The target is a bacterial peptidoglycan-binding protein, or possibly one domain of it: MSSIHQSEKYGTIDLESVAGLQTALVLLDVDSGEVDGILGPKTREAIKAFQAMAGLTADGVSGPQTRAALDAALTQLAETGL

The starting binder is a nanobody, numbered sequentially along its chain: EVQLVESGGGLVQPGGSLRLSCAASGVAFSALVAGWFRQAPGKGREFVATHSGTGSTERTNYADSVKGRFTISRDNAGNSVYLQMNSLRAEDTAVYYCLFLGVSVDSPGPFQTYWGQGTQVTVSS

Structure prediction before any mutation:
């Protein structure tokens, strides 16, 4: 199961990595923190906020469903020109 | 089914103001991004403004041609987005479309972009 986002606008983002996860959350304006590769409390809160918007269980854990939703959201941003 | 309904358009003199509203139904949860595009006769659709995030992550973006004159705002509880348009000019004449990036209540699945039907804004003396 691949958790790689690819688009012309954002390039390649490895959503299984903490840095890639943080990059996605910042691009979606759900996280205002820095991409430091460290899964801390702010990153967990951003995951919960995103999960709520996606209709997922807001447990703060980036599982396969959360990663798929992140990829879909980034794809829509890229395709819509937002 | 997702439906976006724009309102608040009309005819206004240069220098005047209008407030556009867009109400969404059928979007599950808060939309990730809400925004406005516009299309003048014979031209392509043009970005106007977006609103994303909440609280400390809130971010607004504007096309250069509208910065300082237009303000986007959003009511997440009501699934509504607004565009306050001040100091209007003839070149602002266009059909204005709202958009929401979100998840449908009726077809839960990946995020999608939904568009309204448009509301006409005409700036003419």
């Amino acid at each position: 199961m691949s958790s790689i986002h690819q688009s012309e606008k954002y390039g390649t983002i490895d959503l299984e990595s903490v840095a890639g996860l943080q990059t996605a959350l910042v691009l979606l304006d759900v996280d205002s923190g820095e991409v430091d590769g460290i899964l801390g409390p702010k990153t967990r809160e951003a995951i919960k906020a995103f999960q709520a918007m996606a209709g997922l269980t807001a447990d703060g854990v980036s599982g396969p469903q959360t990663r798929a939703a992140l990829d879909a959201a980034l794809t829509q941003l890229a395709e819509t020109g937002l | 089914e997702v439906q976006l309904v724009e309102s608040g358009g009309g005819l206004v003199q240069p220098g005047g103001s209008l407030r556009l509203s867009c109400a969404a139904s059928g979007v599950a949860f808060s939309a990730l991004v809400a925004g406005w595009f516009r299309q003048a006769p014979g031209k392509g659709r043009e970005f106007v403004a977006t609103h994303s995030g909440t609280g400390s992550t809130e971010r607004t973006n504007y096309a250069d041609s509208v910065k300082g004159r237009f303000t986007i705002s959003r009511d997440n509880a009501g699934n509504s987005v607004y565009l306050q348009m001040n100091s209007l000019r003839a070149e602002d004449t266009a059909v204005y479309y709202c958009l929401f990036l979100g998840v449908s209540v009726d077809s839960p699945g990946p995020f999608q972009t939904y568009w309204g039907q448009g509301t006409q804004v005409t700036v003419s003396s």

The site combines helical target residues, including Leu28, Phe50, Met53, Ala54 and Gln76, with the Asp29 to Ser32 loop and the terminal Leu82. Every structure and binding effect here is computed, not measured. Each variant is built on and compared with the reference, the best design so far, and all mutations are in the binder.

How is p.Phe111Met + p.Thr113Tyr predicted to fare against the reference? Far worse. In CDR3, Phe111 covers target Phe50, Met53, Ala54, Ala69 and Ala73, while Thr113 hydrogen-bonds to target Gln76 and Thr80. The variant cannot be placed reliably, and either mutation could be responsible.

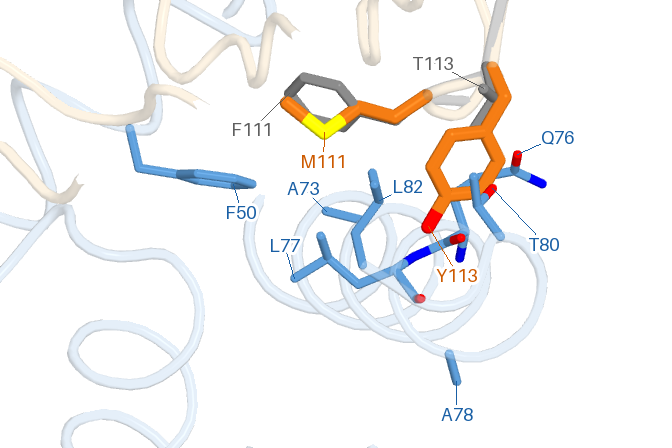
The p.Phe111Met + p.Thr113Tyr variant is laid onto the reference pose near target Phe50, Gln76 and Thr80, with old side chains gray, new ones orange and target residues blue. Throughout, dashed lines are the polar contacts of just the one model drawn; the discussion ignores those that don't recur across predictions.

Would p.Leu101Phe + p.Val103Gly + p.Phe111His likely compromise the binder's hold? Yes, severely, by prediction. CDR3 normally sets Leu101 against target Gln76 and Leu77, and Val103 against target Ala54. No dependable pose emerges, perhaps because three nonpolar contacts are altered at once.

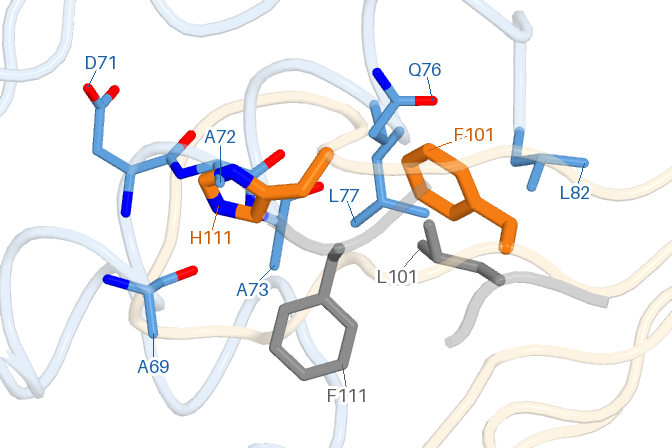
Here p.Leu101Phe and p.Phe111His are laid onto the reference pose near target Ala73, Gln76 and Leu77.

Does p.Ser56Asn + p.Phe111Trp give better predicted affinity? No, poorer. Ser56 in CDR2 only grazes target Ser32, so the larger ring at 111 is the likelier cause. Tryptophan may not fit phenylalanine's place, though the variant's pose is too uncertain to tell.

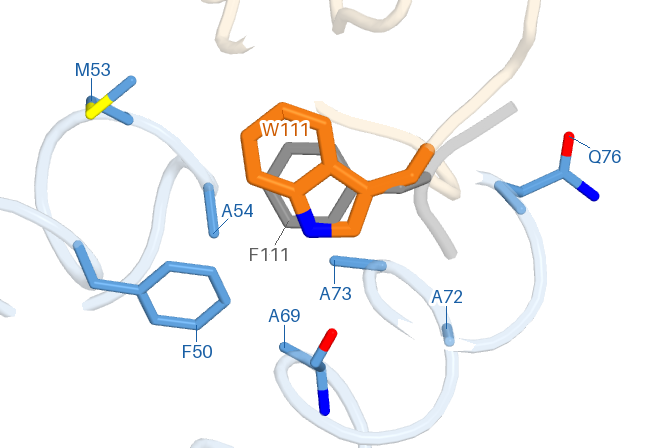
This view shows p.Phe111Trp with target Phe50, Met53 and Ala73.

Is p.Ala31Pro + p.Val33Arg expected to outperform the reference? Yes, by a wide margin. In CDR1, Val33 touches only target Leu82. Arg33 keeps that contact, reaches target Leu77, hydrogen-bonds to the backbones of target Leu27 and Leu82, and forms a salt bridge with target Asp29, while binder Arg59 loses its own. Position 31 makes no lasting contact either way, so the long, charged arginine probably explains the gain, although it is not tested alone. Both mutations enter the reference.

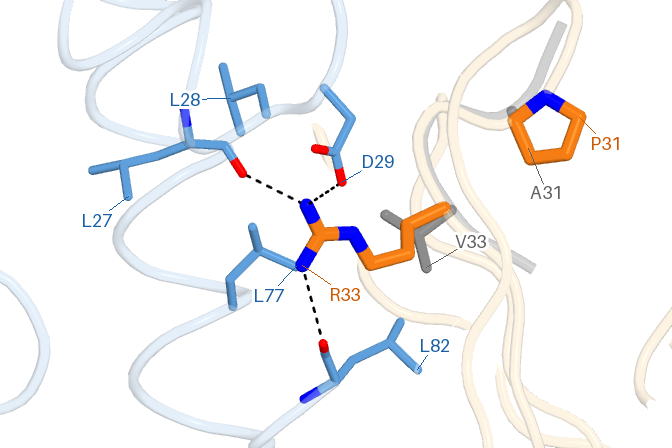
The mutations p.Ala31Pro + p.Val33Arg appear with target Leu27, Asp29 and Leu82.

Would p.Leu32Arg + p.Ser52Gly + p.Phe111Gly make modelled binding worse or better? Much worse. In CDR1, Arg32 trades leucine's contacts with target Leu28 and Phe50 for target Met53, including a backbone hydrogen bond. Gly52 in CDR2 loses serine's hydrogen bond to target Asp29, and Gly111 leaves the nonpolar patch vacant. The binder shifts, and its new contacts apparently cannot compensate.

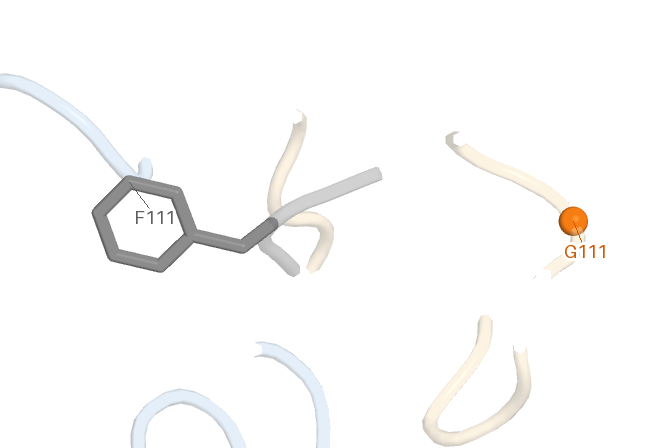
For p.Phe111Gly, the old binder is laid onto the new pose, with no target residue near enough to draw.

Does p.Leu32Tyr + p.Gly53Asn compromise predicted binding? Yes, heavily. Tyr32 keeps target Leu28 but swaps target Phe50 for Met53, and Asn53 loses glycine's faint contact with target Asp29. CDR2 rearranges, with Thr54 taking over from Thr57 the hydrogen bond to that aspartate's backbone. Added bulk at either position may disturb the fit.

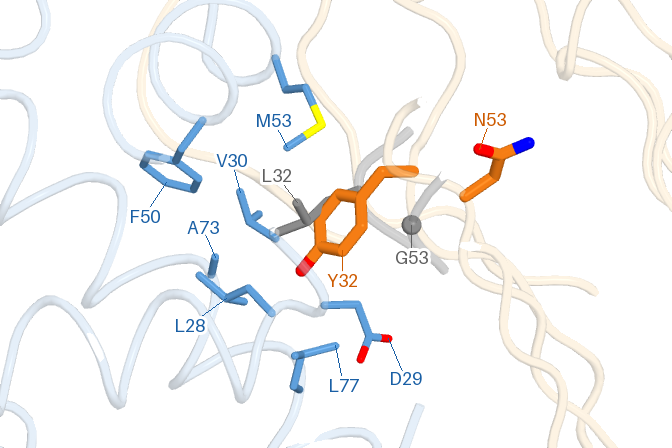
The mutations p.Leu32Tyr + p.Gly53Asn are drawn with target Leu28, Asp29, Phe50 and Met53.

How does p.Leu32Trp + p.Arg59Ile + p.Phe100Asp compare in the prediction? It fares far worse. Trp32 adds target Val30 and Met53 to leucine's contacts, but binder Phe29 leaves target Met53 and Gly55, and binder Thr57 loses its hydrogen bond. Ile59 in CDR2 still meets target Asp29, without a complementary charge. Asp100 brings a negative charge to the fringe of target Leu82, where phenylalanine had no regular contact. A wider footprint for one side chain need not improve the whole interface.

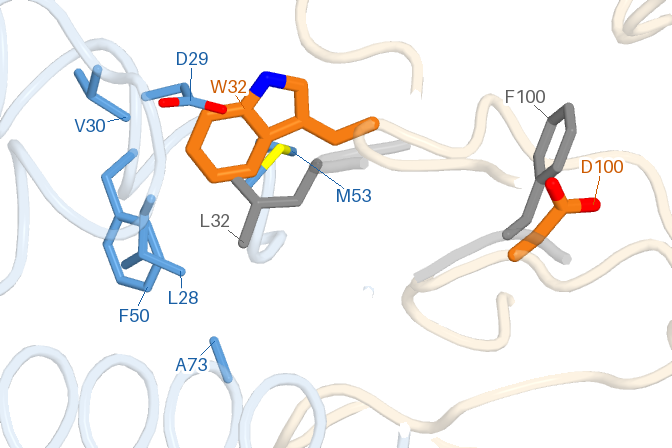
This close-up shows p.Leu32Trp and p.Phe100Asp with target Leu28, Val30, Phe50 and Met53.

Would p.Leu32Phe + p.Leu99Lys likely loosen the binder's hold? Yes, a large loss is predicted. Phe32, like tyrosine, exchanges target Phe50 for Met53. Lys99 in CDR3 keeps leucine's contact with target Leu82 and hydrogen-bonds to the backbone of target Thr80. However, binder Phe111 loses target Ala69 and binder Thr113 loses a hydrogen bond to target Gln76, suggesting that CDR3 sits less well.

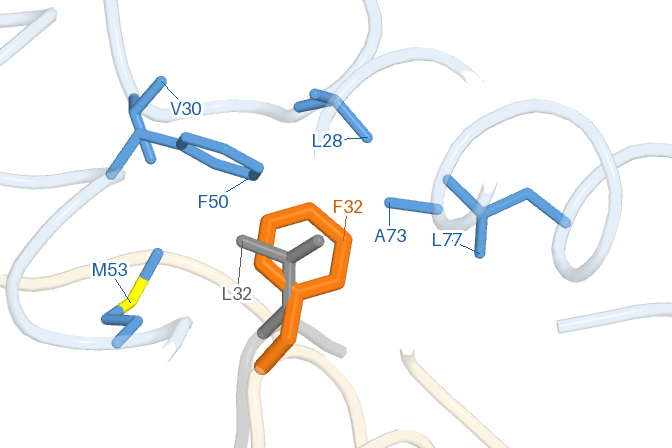
The mutation p.Leu32Phe is shown beside target Leu28, Phe50 and Met53.

Does p.Arg33Leu + p.Val103Tyr improve computed affinity? No, it is far poorer. Leucine cannot supply Arg33's salt bridge or side-chain hydrogen bonds, and tyrosine may crowd target Ala54, where valine rests. Without a trustworthy pose, both explanations remain inferences.

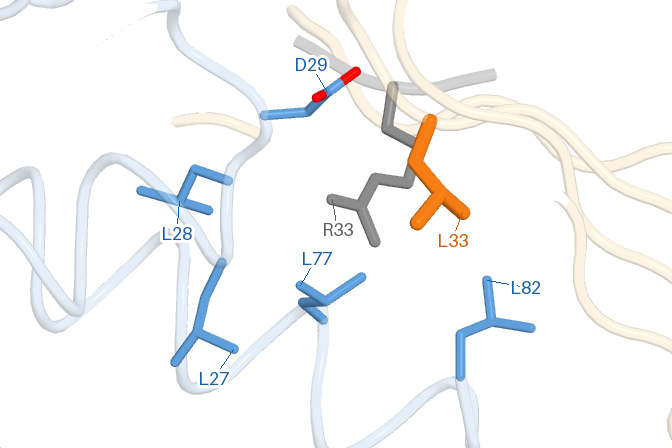
Here p.Arg33Leu appears with target Leu27, Asp29 and Leu82.

Is p.Phe29Pro + p.Ala34Met + p.Ser104Ala predicted to outperform the reference? No, they perform about alike, and the reference stays. Pro29 in CDR1 gives up phenylalanine's contacts with target Met53 and Gly55. Position 34 still just brushes target Leu82, and 104 remains out of steady contact. Binder Arg59 regains its salt bridge and binder Phe111 reaches target Ala72, so the ring at 29 seems dispensable here.

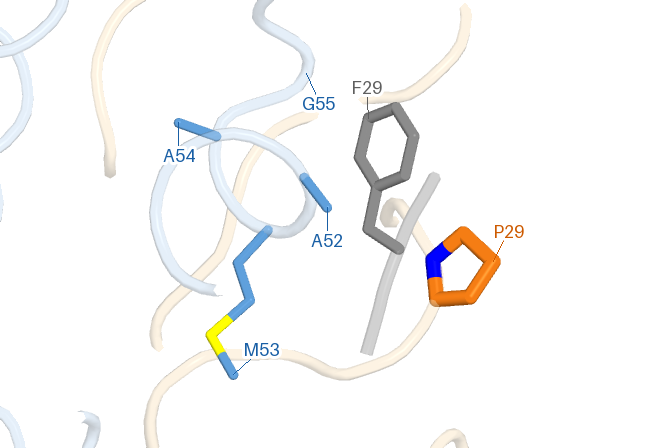
The mutation p.Phe29Pro is drawn near target Met53 and Gly55.

Would p.Arg59His + p.Leu99Tyr make predicted binding worse or better? Worse. The shorter His59 hardly reaches target Asp29. Tyr99 keeps leucine's contact with target Leu82, but binder Arg33 loses both its contact and its hydrogen bond there, possibly displaced by the ring.

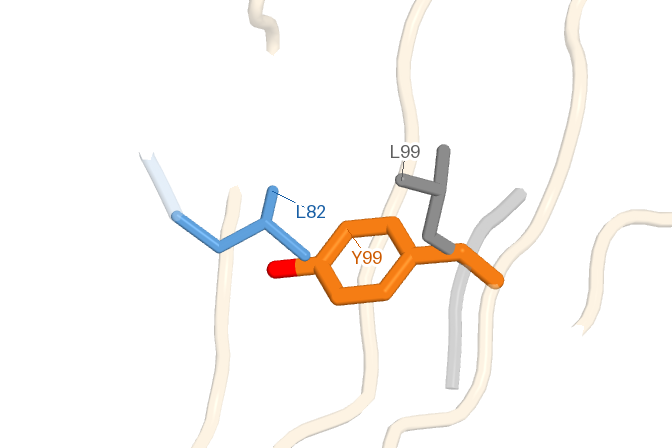
This view shows p.Leu99Tyr beside target Leu82.

Does p.Leu32Gly + p.Gly53Arg + p.Phe111Arg compromise modelled binding? Yes, greatly. No credible pose is found. Plausibly, removing Leu32's side chain and putting a charge at 111 both cost nonpolar contact around target Phe50, while Arg53 adds bulk near target Asp29.

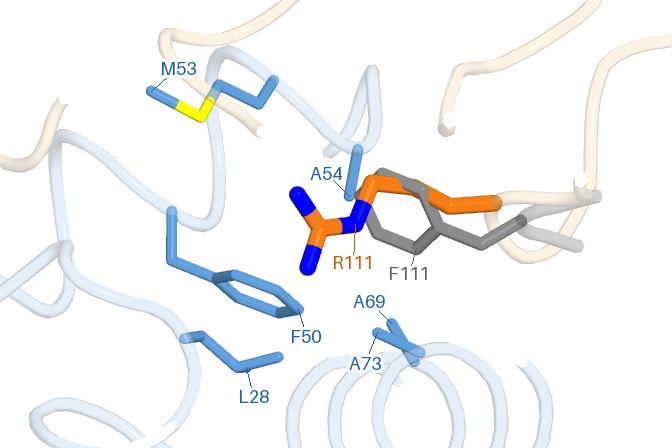
Here p.Phe111Arg is laid onto the reference pose near target Phe50, Met53 and Ala73.

How is p.Phe29Thr + p.Leu101Tyr expected to fare? Far worse. The model cannot settle on a pose. Since binder position 29 tolerates losing its ring in the proline variant, suspicion falls on Tyr101, which may be too bulky against target Gln76 and Leu77.

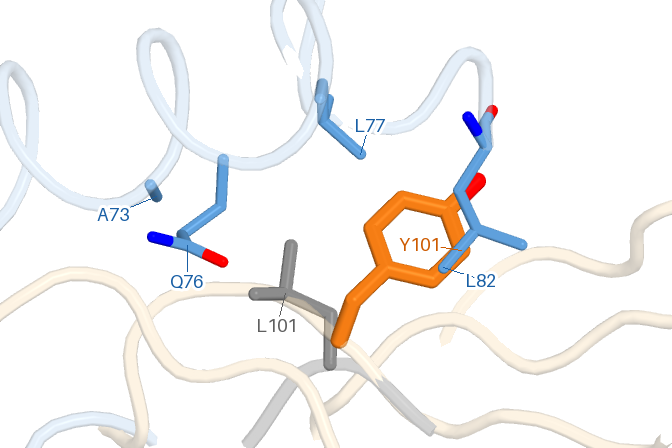
Here p.Leu101Tyr is laid onto the reference pose near target Gln76 and Leu77.

Would p.Phe111Ala + p.Thr113Ser likely compromise the hold? Yes, it is predicted to weaken. Ala111 abandons the nonpolar patch and only skims target Gln76. Ser113 preserves the hydrogen bonds to that glutamine but loses threonine's contact with target Thr80. The missing ring is probably the greater cost.

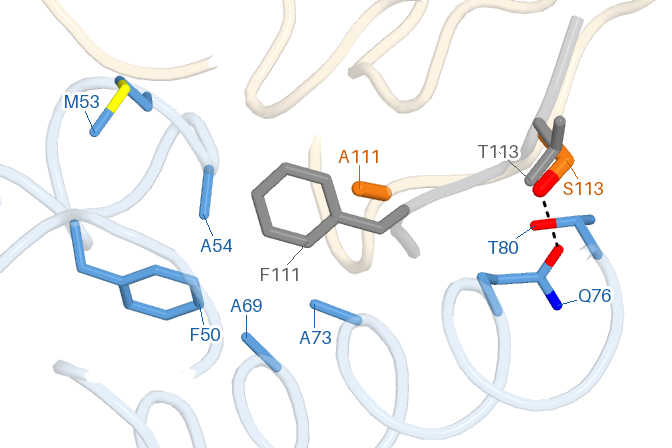
The mutations p.Phe111Ala + p.Thr113Ser appear with target Phe50, Gln76 and Thr80.

Does p.Phe29Leu + p.Ala34Met + p.Pro110Ala give better predicted affinity? Yes, better. Leu29 lies only lightly along target Ala52 to Gly55, Met34 stays marginal to target Leu82, and Ala110 loses proline's faint contact with target Ala72. Binder Gly109, however, gains a backbone-to-backbone hydrogen bond with target Ala54, and binder Phe111 exchanges target Met53 for Ala72. Removing the rigid proline may let CDR3 settle, though no mutation is isolated. All three are carried forward.

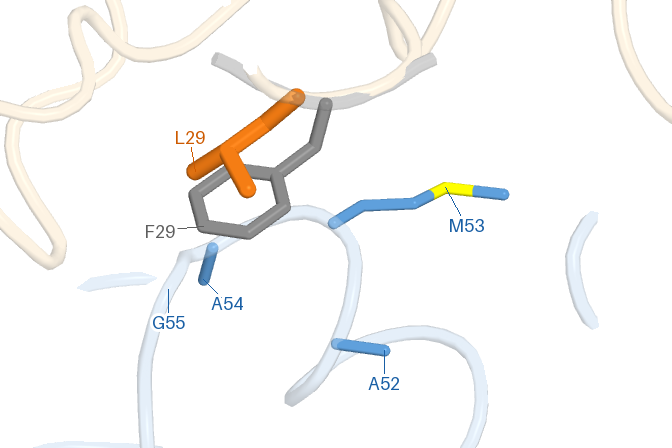
The mutation p.Phe29Leu is shown along target Ala52 to Gly55.

Does p.Gly35Ala + p.Pro108Asp outperform the reference in the model? No, it falls far short. Gly35 in CDR1 grazes target Leu82, and Pro108 in CDR3 grazes target Ala54 to Leu56, but neither replacement keeps contact. Binder Arg33 loses its hydrogen bond to target Leu82 and binder Thr50 loses contact with it, so even an added methyl group may unsettle this corner.

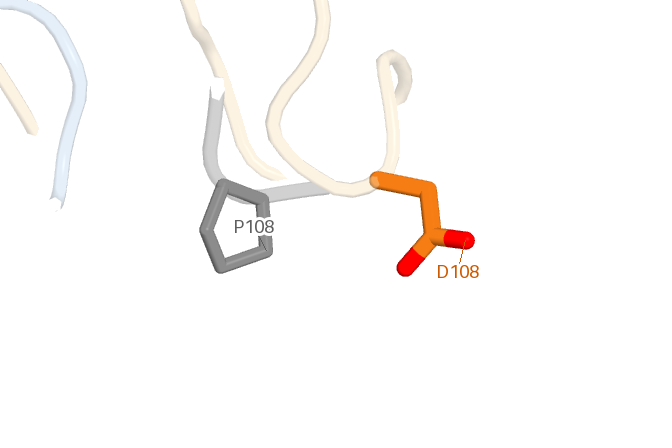
For p.Pro108Asp, the old binder is laid onto the new pose, with no target residue within drawing range.

Would p.Arg59Leu + p.Pro108Arg make computed binding worse or better? Worse. Leu59 still touches target Asp29 but cannot form the salt bridge Arg59 makes in this reference. Arg108 rests against target Gly55 more firmly than proline does, apparently without making up the loss.

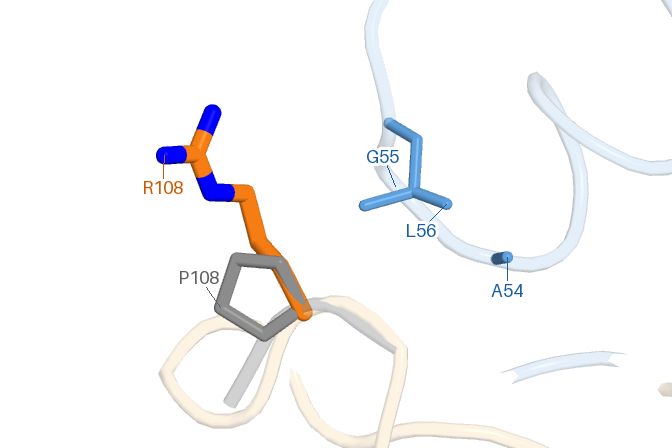
This view shows p.Pro108Arg near target Ala54, Gly55 and Leu56.

Does p.Leu32Val + p.Gly53Ile + p.Phe111Ala compromise predicted binding? Yes, badly. Val32 moves from target Leu28 to Met53, and Ala111 retains only target Ala72. Ile53 drifts from target Asp29 toward Met53, while binder Thr57 loses its hydrogen bond and part of its contact with the target loop. The cost is probably shared.

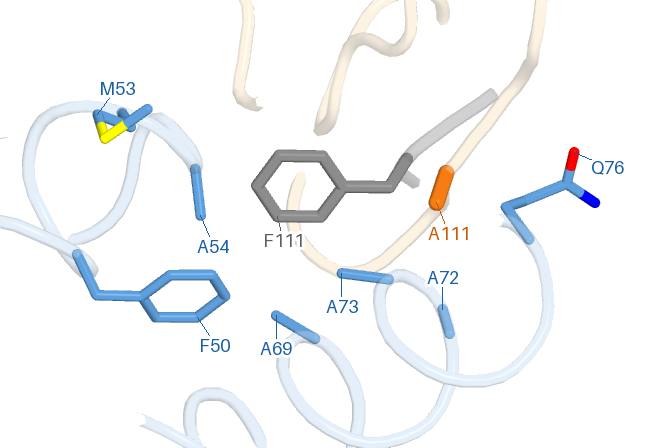
The mutation p.Phe111Ala is drawn with target Phe50, Ala69, Ala72 and Ala73.

The best design overall carries p.Phe29Leu + p.Ala31Pro + p.Val33Arg + p.Ala34Met + p.Pro110Ala. It is predicted to bind far better than the starting nanobody, with a confidently modelled interface: EVQLVESGGGLVQPGGSLRLSCAASGVALSPLRMGWFRQAPGKGREFVATHSGTGSTERTNYADSVKGRFTISRDNAGNSVYLQMNSLRAEDTAVYYCLFLGVSVDSPGAFQTYWGQGTQVTVSS

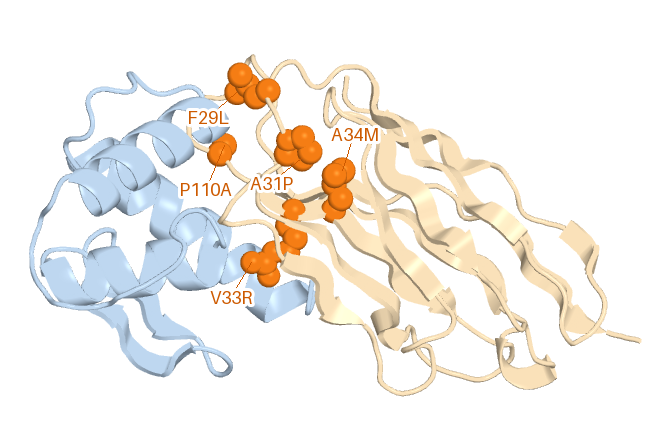
The final complex shows the target in pale blue, the binder in pale orange and the side chains changed from the start as orange spheres.

The predictions favor a binder that surrounds target Asp29 with polar partners: arginines at 33 and 59 for salt bridges, and Ser52 and Thr57 for hydrogen bonds. Binder Arg33 also ties in the backbones of target Leu27 and Leu82. For the nonpolar surface, they favor phenylalanine at 111 over target Phe50 and the nearby alanines, and leucines at 32, 99 and 101 against target Leu28, Leu82 and Leu77, respectively. CDR3 is further secured by Val103 and the Gly109 backbone at target Ala54, and by Thr113 at target Gln76 and Thr80.

The predictions disfavor replacing binder Phe111, Leu32, Pro108 or either arginine, putting aromatic rings at 99 or 101, and adding side chains at Gly35 or Gly53. Binder positions 29 and 34 appear more forgiving. Because every variant combines mutations, these preferences are inferred from recurring patterns and modelled contacts.